Side-chain replacements in a nanobody directed at a peptidase C-terminal domain

The target is a peptidase C-terminal archaeal/bacterial domain-containing protein from Paenibacillus athensensis, represented by this sequence: MTAAAALAVMTSATSALAGTDIYENPNGSSGYSVTPTLIGATNHGTTANNRIVDFWNFTNDASSSHSITFNVLTAGAHGGFTVLDQTANTVAFSATYGTGTQTYALALIPGHQYQVQVIPYGGPGYPYTFVIS

The starting binder is a 122-residue nanobody: QVQLVESGGGSVQAGGSLRLSCAASGSIFGIIKMGWYRQAPGKQRELVAAIYIFGYTKYADFVKGRFTISRDNAKNTVYLQMNSLKPEDTAVYYCKAIVNFLSNPNELYDYWGQGTQVTVSS

The predicted pose of the binder on its target:
């Protein structure tokens, strides 16, 4: 699956698209998804269908100071995520999440390509959202 | 490439204990999940226990608190402590790792060990 780059390029050119809703692009048979996204978009994913990881690809803008906010309404939900700097081949950040809203500071490198890897802990699926601001 | 080497199998009497080890080597980046599966003769391979990158663990129902999975990140090694062993636990135990590589970040890769025999006699 390589369609992610085209959307990320489109959306990174227009920060005026903040508030855009992006829904994960399921890749059913392989147990993971690959979805292009952008800074400011609300990303809608789920842990359903025996998913191991959801991949969300974006290119950072000119700012080095961002945040990532997860919002999960399902009681008892738990999972984790990793922000991978694909350009530098490093892990930029990782944390766990649960029910409610969790916000973490991100120090990102301008212009680098990133991937958010959302890793559910298995079990019954639940919807989640996150925004990189 | 990732290589998985299991060790610690063997023969014990019912009620005994064994500790399995699975050491991962090679290009060890992005191991998202590791786990143990088992396969008895004539049966399908089944999950025993798994541990995720963030430390969350899952167990098959048949484990019923007898086994504990753990991870030593410094050694890239996963352990399965097996207590109160029963003859029905006799099987080949396989380590599995699910890995994401930086060189192909939109893909997951499954790696399996060669297996270690566990035999529990009554």
């Amino acid at each position: 699956m390589t369609a992610a780059a085209a959307l990320a390029v489109m959306t990174s050119a227009t920060s005026a698209l903040a508030g855009t809703d992006i829904y994960e692009n399921p890749n059913g048979s392989s147990g993971y998804s690959v979805t292009p996204t952008l800074i400011g978009a609300t990303n809608h994913g789920t842990t359903a269908n025996n998913r191991i990881v959801d991949f969300w690809n974006f290119t950072n803008d000119a700012s080095s100071s961002h945040s990532i906010t997860f919002n999960v309404l399902t009681a008892g939900a738990h999972g984790g995520f990793t922000v991978l700097d694909q350009t530098a081949n490093t892990v930029a950040f990782s944390a766990t999440y649960g029910t409610g809203t969790q916000t973490y500071a991100l120090a990102l490198i301008p212009g680098h390509q990133y991937q958010v890897q959302v890793i559910p802990y298995g079990g019954p699926g639940y919807p989640y959202t996150f925004v990189i601001s | 490439q990732v290589q998985l080497v299991e060790s610690g199998g063997g023969s014990v009497q019912a009620g005994g204990s064994l500790r399995l080890s699975c050491a991962a080597s090679g290009s060890i980046f992005g191991i998202i999940k590791m786990g143990w599966y088992r396969q008895a003769p004539g049966k399908q391979r089944e999950l025993v226990a798994a541990i995720y990158i963030f430390g969350y663990t899952k167990y098959a129902d048949f484990v019923k608190g007898r086994f504990t999975i753990s991870r030593d990140n410094a050694k890239n090694t996963v352990y399965l402590q097996m207590n109160s062993l029963k003859p029905e636990d006799t099987a080949v135990y396989y380590c599995k790792a699910i890995v994401n590589f930086l060189s192909n970040p939109n893909e997951l890769y499954d790696y399996w060990g060669q297996g270690t025999q566990v035999t529990v006699s009554s």

The site consists mainly of target strands, running from Tyr32, Ile52 and Phe55 past Ile119 to Gly80 and the loop residue Tyr121, with Leu84 and Val91 alongside. Numbering is sequential along each chain and follows no antibody scheme. Nothing here is measured; structures and binding effects alike are model predictions. Each variant is compared with its parent sequence, the best design up to that point.

The first variant has leucine in place of Glu107, a CDR3 residue that hydrogen-bonds to target Tyr32. The replacement is predicted to weaken binding and is discarded. Leucine only grazes target Tyr32 and Phe55, and binder Asn100 loses its bond to target Gln117, so missing hydrogen bonds may explain the cost.

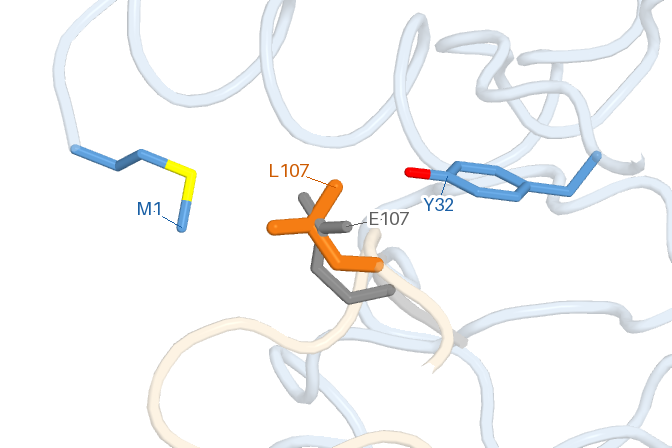
Leucine (orange) in place of Glu107 (gray), with target Met1 and Tyr32 (blue). Only one of the repeated predictions is pictured each time, with dashes for its possible hydrogen bonds; the description keeps to bonds found in a majority of the models.

Valine in place of Ile53 shortens a CDR2 side chain that just brushes target Ile119. According to the model, affinity probably changes little, and the parent sequence stands. Valine is equally peripheral.

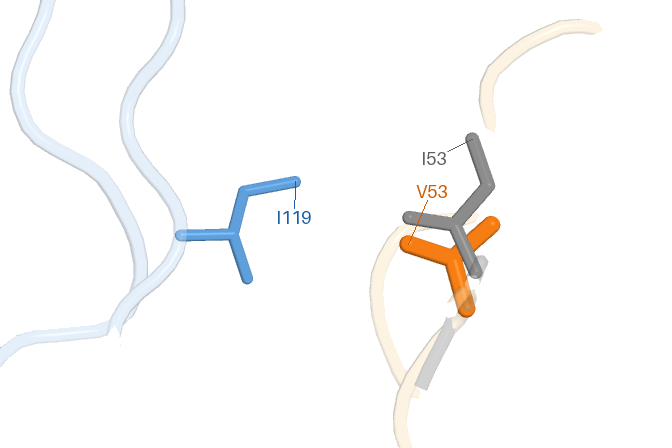
Valine in place of Ile53, with target Ile119.

Phenylalanine in place of Gly30 adds a ring at a CDR1 position with no stable target contact. We would expect stronger binding, and this variant becomes the parent sequence. The ring rests on target Val91, plausibly burying nonpolar surface that glycine leaves exposed, while binder Ile32 shifts from target Val53 to Ile52.

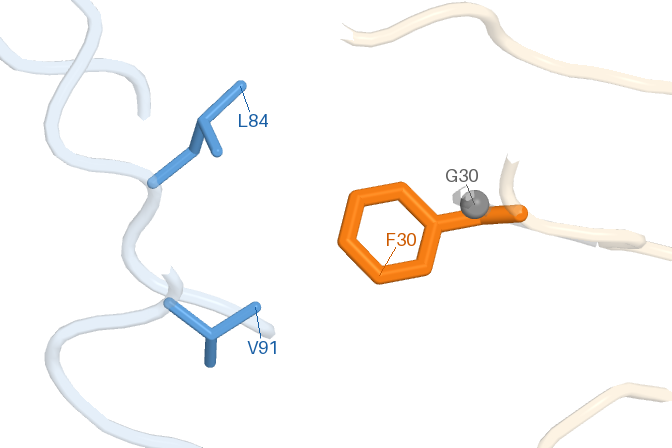
Phenylalanine in place of Gly30, with target Leu84 and Val91.

Lysine in place of Ile32 alters the CDR1 contact with target Ile52 and Ile119. This binder is a far weaker predicted hit and is dropped. Lysine keeps target Ile119 and bonds to Gln117 but leaves Ile52, and binder Asn100 loses target Phe55. One hydrogen bond probably cannot repay placing a charge among nonpolar residues.

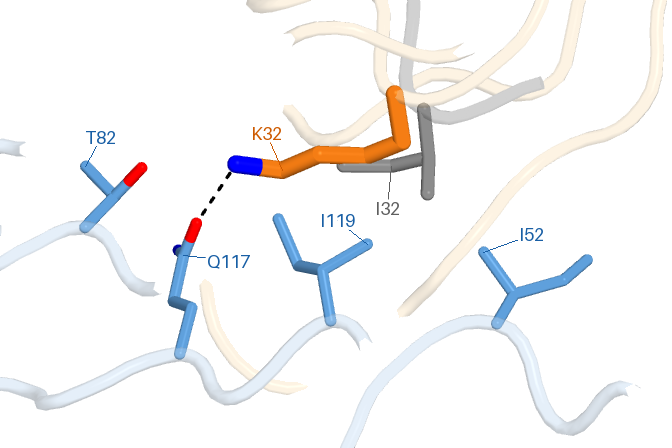
Lysine in place of Ile32, with target Ile52, Thr82, Gln117 and Ile119.

Tryptophan in place of Phe54 enlarges a CDR2 ring lying against target Gly80, Phe81, Thr96, Ile119 and Tyr121. Given this replacement, the model expects diminished binding, so phenylalanine stays. Tryptophan retains all those partners except Phe81, suggesting that the larger ring sits less snugly against the strand.

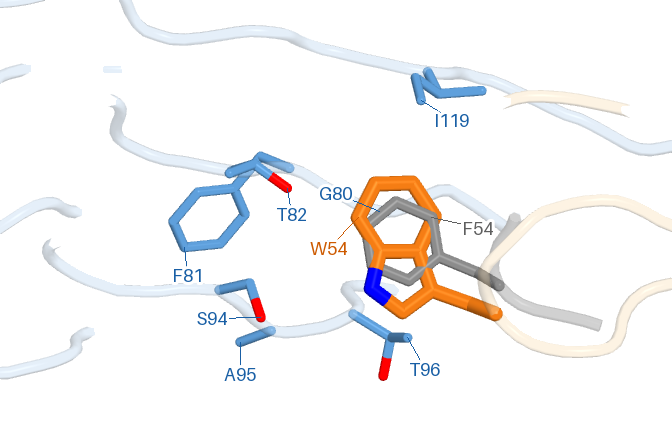
Tryptophan in place of Phe54, with target Gly80, Phe81, Thr96 and Ile119.

Phenylalanine in place of Ile98 changes a CDR3 contact with target Ile52. One would expect this variant to bind more tightly, and it is carried forward. The ring also meets Ile52, perhaps covering it more fully. Binder Lys33, Tyr52 and Phe54 gain target Ile52, Tyr121 and Ser94 respectively, although Phe54 loses target Ile119 and binder Leu108 loses target Phe55.

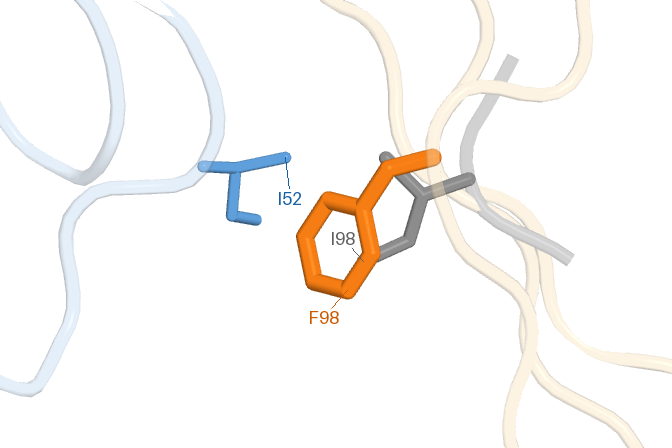
Phenylalanine in place of Ile98, with target Ile52.

The next variant combines serine in place of Tyr56, tyrosine in place of Phe98 and proline in place of Asn106. Tyr56 touches target His78 and Tyr121, Phe98 touches target Ile52, and Asn106 meets target Val34 while bonding to Asn57 and Gln115. The screen predicts much weaker binding, and the set is rejected. The model cannot place this binder reliably. Proline cannot supply asparagine's hydrogen bonds, but no single replacement can be blamed.

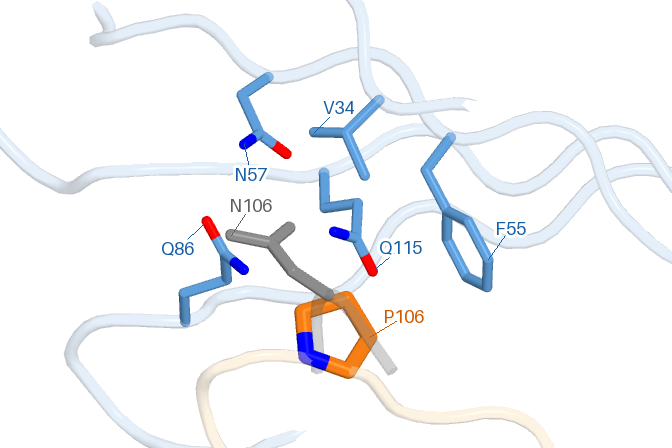
Proline in place of Asn106, with target Val34, Asn57 and Gln115.

Tyrosine in place of Leu108 alters a CDR3 residue nestled against target Tyr32, Ile52 and Val53. Per the model, affinity probably falls sharply, so leucine remains. Tyrosine keeps the first two partners but loses Val53, and binder Ile32 and Lys33 both leave target Ile52. The ring may be too bulky, displacing its neighbours.

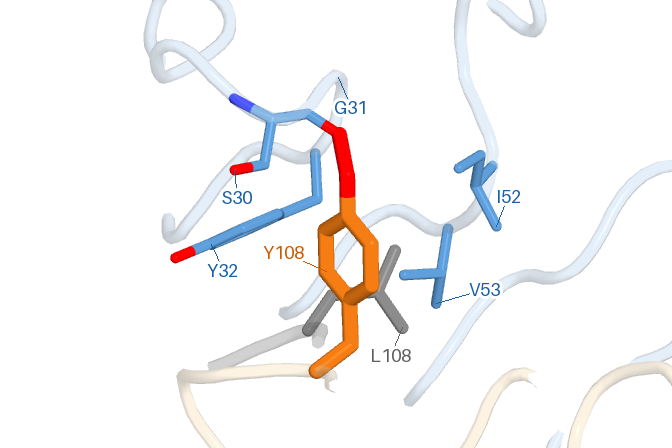
Tyrosine in place of Leu108, with target Tyr32, Ile52 and Val53.

Another variant has histidine in place of both Phe54 and Tyr56, and alanine in place of Leu102. On the target, Phe54 contacts Gly80, Phe81, Ser94, Thr96 and Tyr121; Tyr56 contacts His78 and Tyr121; and Leu102 contacts Leu84. We would expect stronger binding, and all three enter the parent sequence. His54 lies against target Gly80, Phe81 and Ile119, and hydrogen-bonds to Thr82, Ser94, Tyr121 and the Phe81 backbone. His56 keeps target Tyr121, Ala102 meets target Asn89, and binder Phe30 spreads onto target Leu84 and Asn89. The new bonds may help, though this variant alone cannot apportion credit.

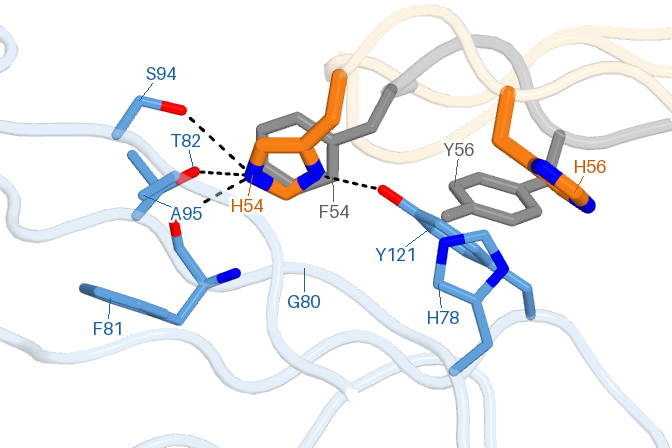
Histidines in place of Phe54 and Tyr56, with target His78, Phe81, Thr82, Ser94 and Tyr121.

Tyrosine in place of Ile32, valine in place of Glu107 and methionine in place of Leu108 come together. Ile32 touches target Ile119, Glu107 bonds to target Tyr32, and Leu108 touches target Tyr32, Ile52 and Val53. The result is a far weaker predicted hit and is set aside. The new tyrosine adds target Val53, Phe55 and a bond to Gln117, and methionine adds target Phe55, but valine loses glutamate's bond. That loss or crowding may contribute, yet the contacts hardly explain so large a decline.

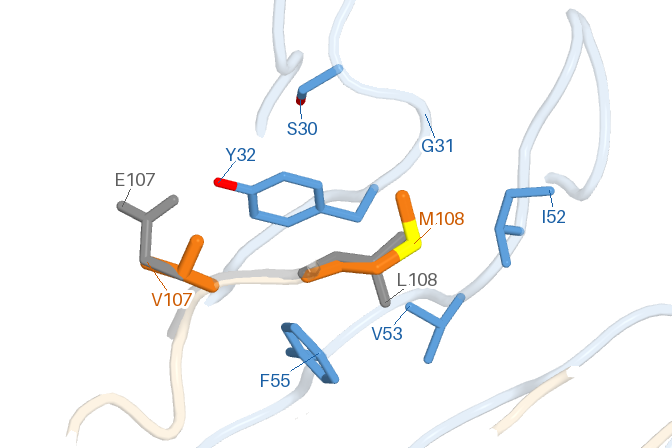
Methionine in place of Leu108 and valine in place of Glu107, with target Tyr32, Ile52, Val53 and Phe55.

Threonine in place of Phe30 removes the ring covering target Leu84, Asn89 and Val91. The model expects essentially unaltered binding, and phenylalanine is retained. Threonine touches target Leu84 and bonds to Gln117, while binder Ile32 gains target Val53 and Phe55, which may offset the lost packing.

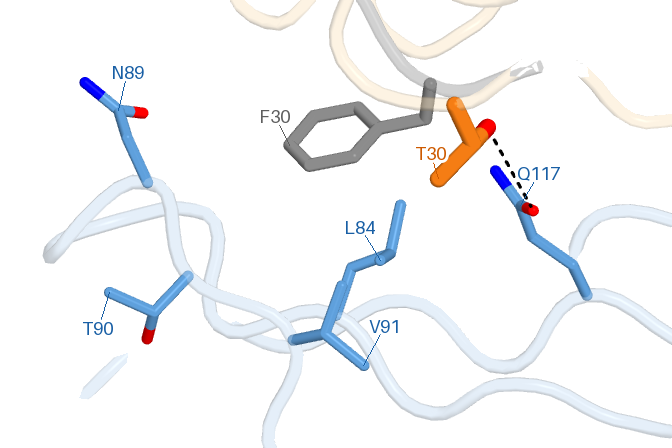
Threonine in place of Phe30, with target Leu84, Asn89, Val91 and Gln117.

Glutamate in place of Tyr52 accompanies arginine in place of Lys58 and proline in place of Leu108. Tyr52 lies on target Ile119 and Tyr121, Lys58 bonds to that tyrosine's backbone, and Leu108 meets target Tyr32, Ile52 and Val53. One would expect this variant to bind far more weakly, and it is abandoned. No dependable arrangement emerges. A charge beside nonpolar surface or a proline-constrained loop could each be responsible.

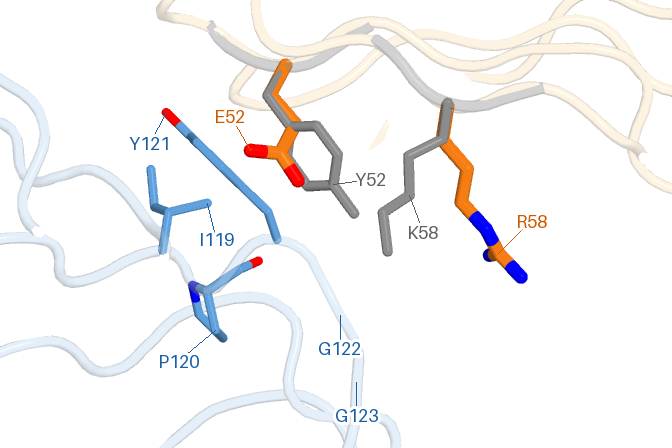
Glutamate in place of Tyr52 and arginine in place of Lys58, overlaid on the parent's pose, with target Ile119, Pro120 and Tyr121.

Tyrosine in place of Phe30, threonine in place of Ile32 and serine in place of Leu108 alter, respectively, contacts with target Leu84, Asn89 and Val91; Ile119; and Tyr32, Ile52 and Val53. The screen predicts greatly weakened binding, and none is kept. The binder's position is uncertain, but making three nonpolar side chains more polar plausibly erodes hydrophobic packing.

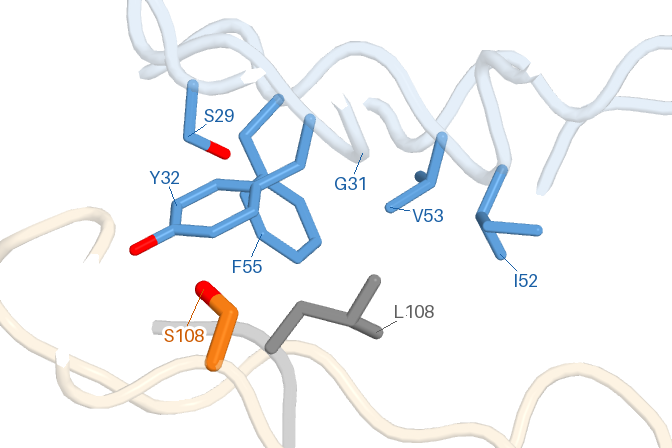
Serine in place of Leu108, overlaid on the parent's pose, with target Tyr32, Ile52 and Val53.

Serine in place of Phe98 changes the ring resting on target Ile52. By the model's account this probably lowers affinity, so the ring stays. Serine still reaches Ile52 but presumably buries less of it, and binder Phe30 loses target Asn89.

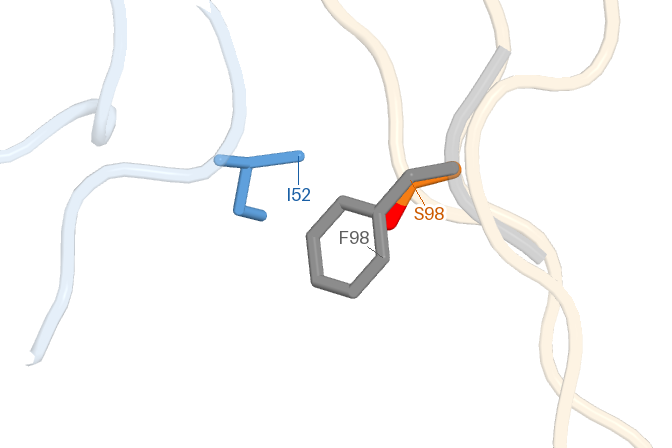
Serine in place of Phe98, with target Ile52.

Phenylalanine in place of His54 restores the original residue where histidine bonds to target Thr82, Ser94, Tyr121 and the Phe81 backbone. We would expect weaker binding, and histidine is retained. Phenylalanine packs broadly, from target Gly80 to Thr96 and Tyr121, but forms no hydrogen bonds. This isolated reversal suggests that histidine's polar ring contributes to the earlier joint gain.

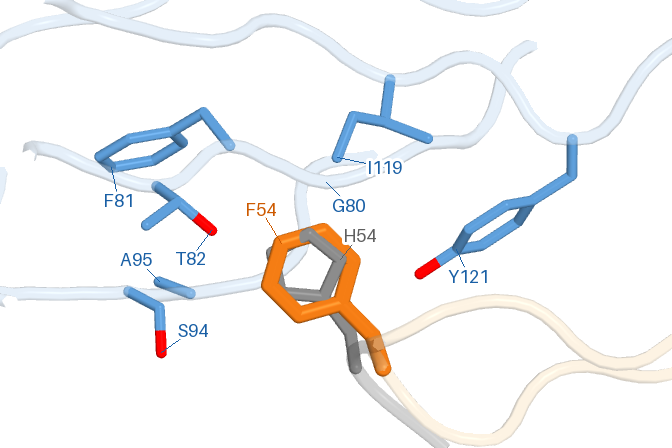
Phenylalanine in place of His54, with target Phe81, Thr82, Ser94 and Tyr121.

Leucine in place of Tyr52 is combined with asparagine in place of His56 and serine in place of Asn106. Both original rings touch target Tyr121, Tyr52 also meets target Ile119, and Asn106 bonds to target Asn57 and Gln115. This binder is a much weaker predicted hit and is discarded. With no trustworthy modelled complex, we can only infer that smaller side chains may loosen both ends of the interface.

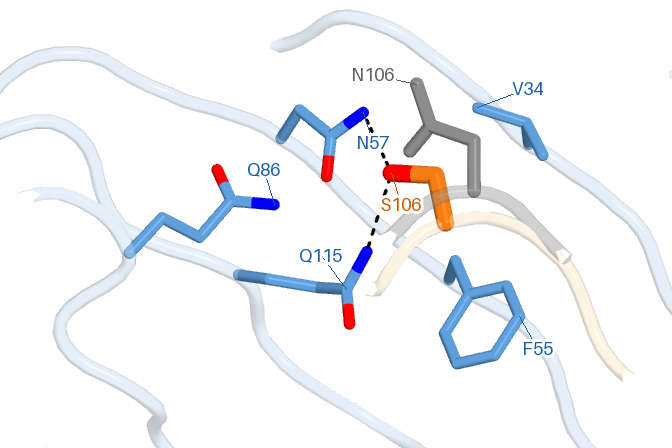
Serine in place of Asn106, with target Val34, Asn57 and Gln115.

Serine in place of Asn100 shortens a CDR3 residue that touches target Phe55 and bonds to Gln117. Here the model expects improved binding, and the variant becomes the parent sequence. Serine preserves both interactions, while binder Ile32 gains target Val53 and Phe55, perhaps because its smaller neighbour leaves room.

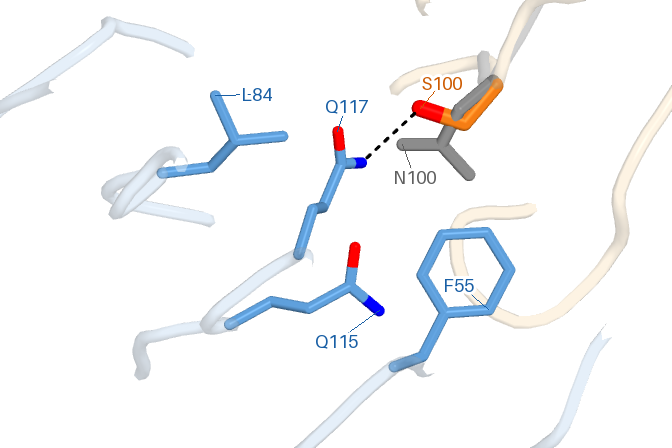
Serine in place of Asn100, with target Phe55, Leu84, Gln115 and Gln117.

Valine in place of Leu108 trims the side chain against target Tyr32, Ile52 and Val53. One would expect it to bind about as tightly, and leucine is kept. Valine touches target Tyr32 and Phe55, and binder His54 and His56 gain target Tyr121 and His78 respectively, possibly balancing the contacts lost.

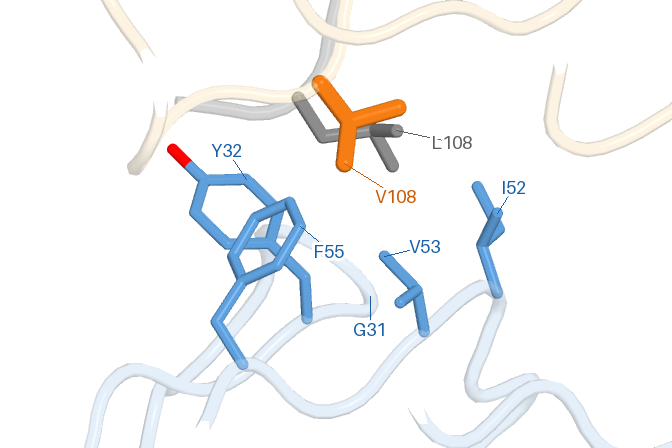
Valine in place of Leu108, with target Tyr32, Ile52, Val53 and Phe55.

The best design overall, predicted to bind far more strongly than the starting nanobody, carries Phe30, His54, His56, Phe98, Ser100 and Ala102: QVQLVESGGGSVQAGGSLRLSCAASGSIFFIIKMGWYRQAPGKQRELVAAIYIHGHTKYADFVKGRFTISRDNAKNTVYLQMNSLKPEDTAVYYCKAFVSFASNPNELYDYWGQGTQVTVSS

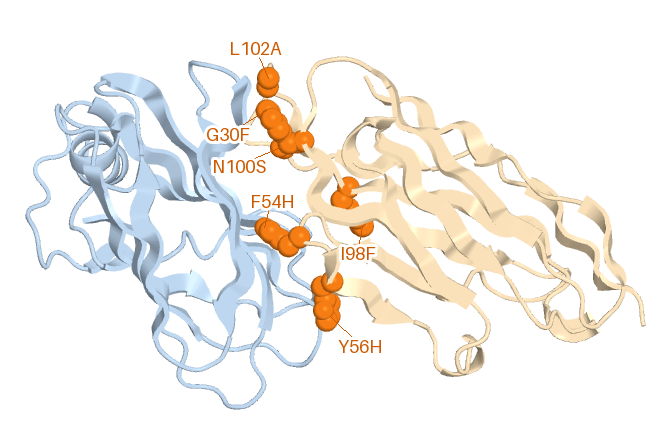
The whole final complex, with the target pale blue, the binder pale orange and side chains that differ from the start as orange spheres.

The predictions favor a binder that covers the target's nonpolar patches and satisfies the polar groups between them. Binder position 98 prefers phenylalanine to isoleucine or serine over target Ile52, isoleucine suits position 32 near target Ile119, and position 108 accepts leucine or valine beside target Tyr32. At position 30, phenylalanine improves on glycine, and threonine serves comparably. The favored polar contacts are His54 with target Thr82, Tyr121 and the Phe81 backbone, a small Ser100 with target Gln117, and Glu107 with target Tyr32. Binder Asn106 bonds to target Asn57 and Gln115, and binder Tyr52, His56 and Lys58 engage target Tyr121, although none of these, nor Ala102, is tested alone.

The predictions argue against lysine at binder position 32, tryptophan at 54, leucine at 107 and tyrosine at 108, and against making several nonpolar contacts polar at once. Matching each side chain's size and polarity to its surroundings appears to matter more than simply adding contacts.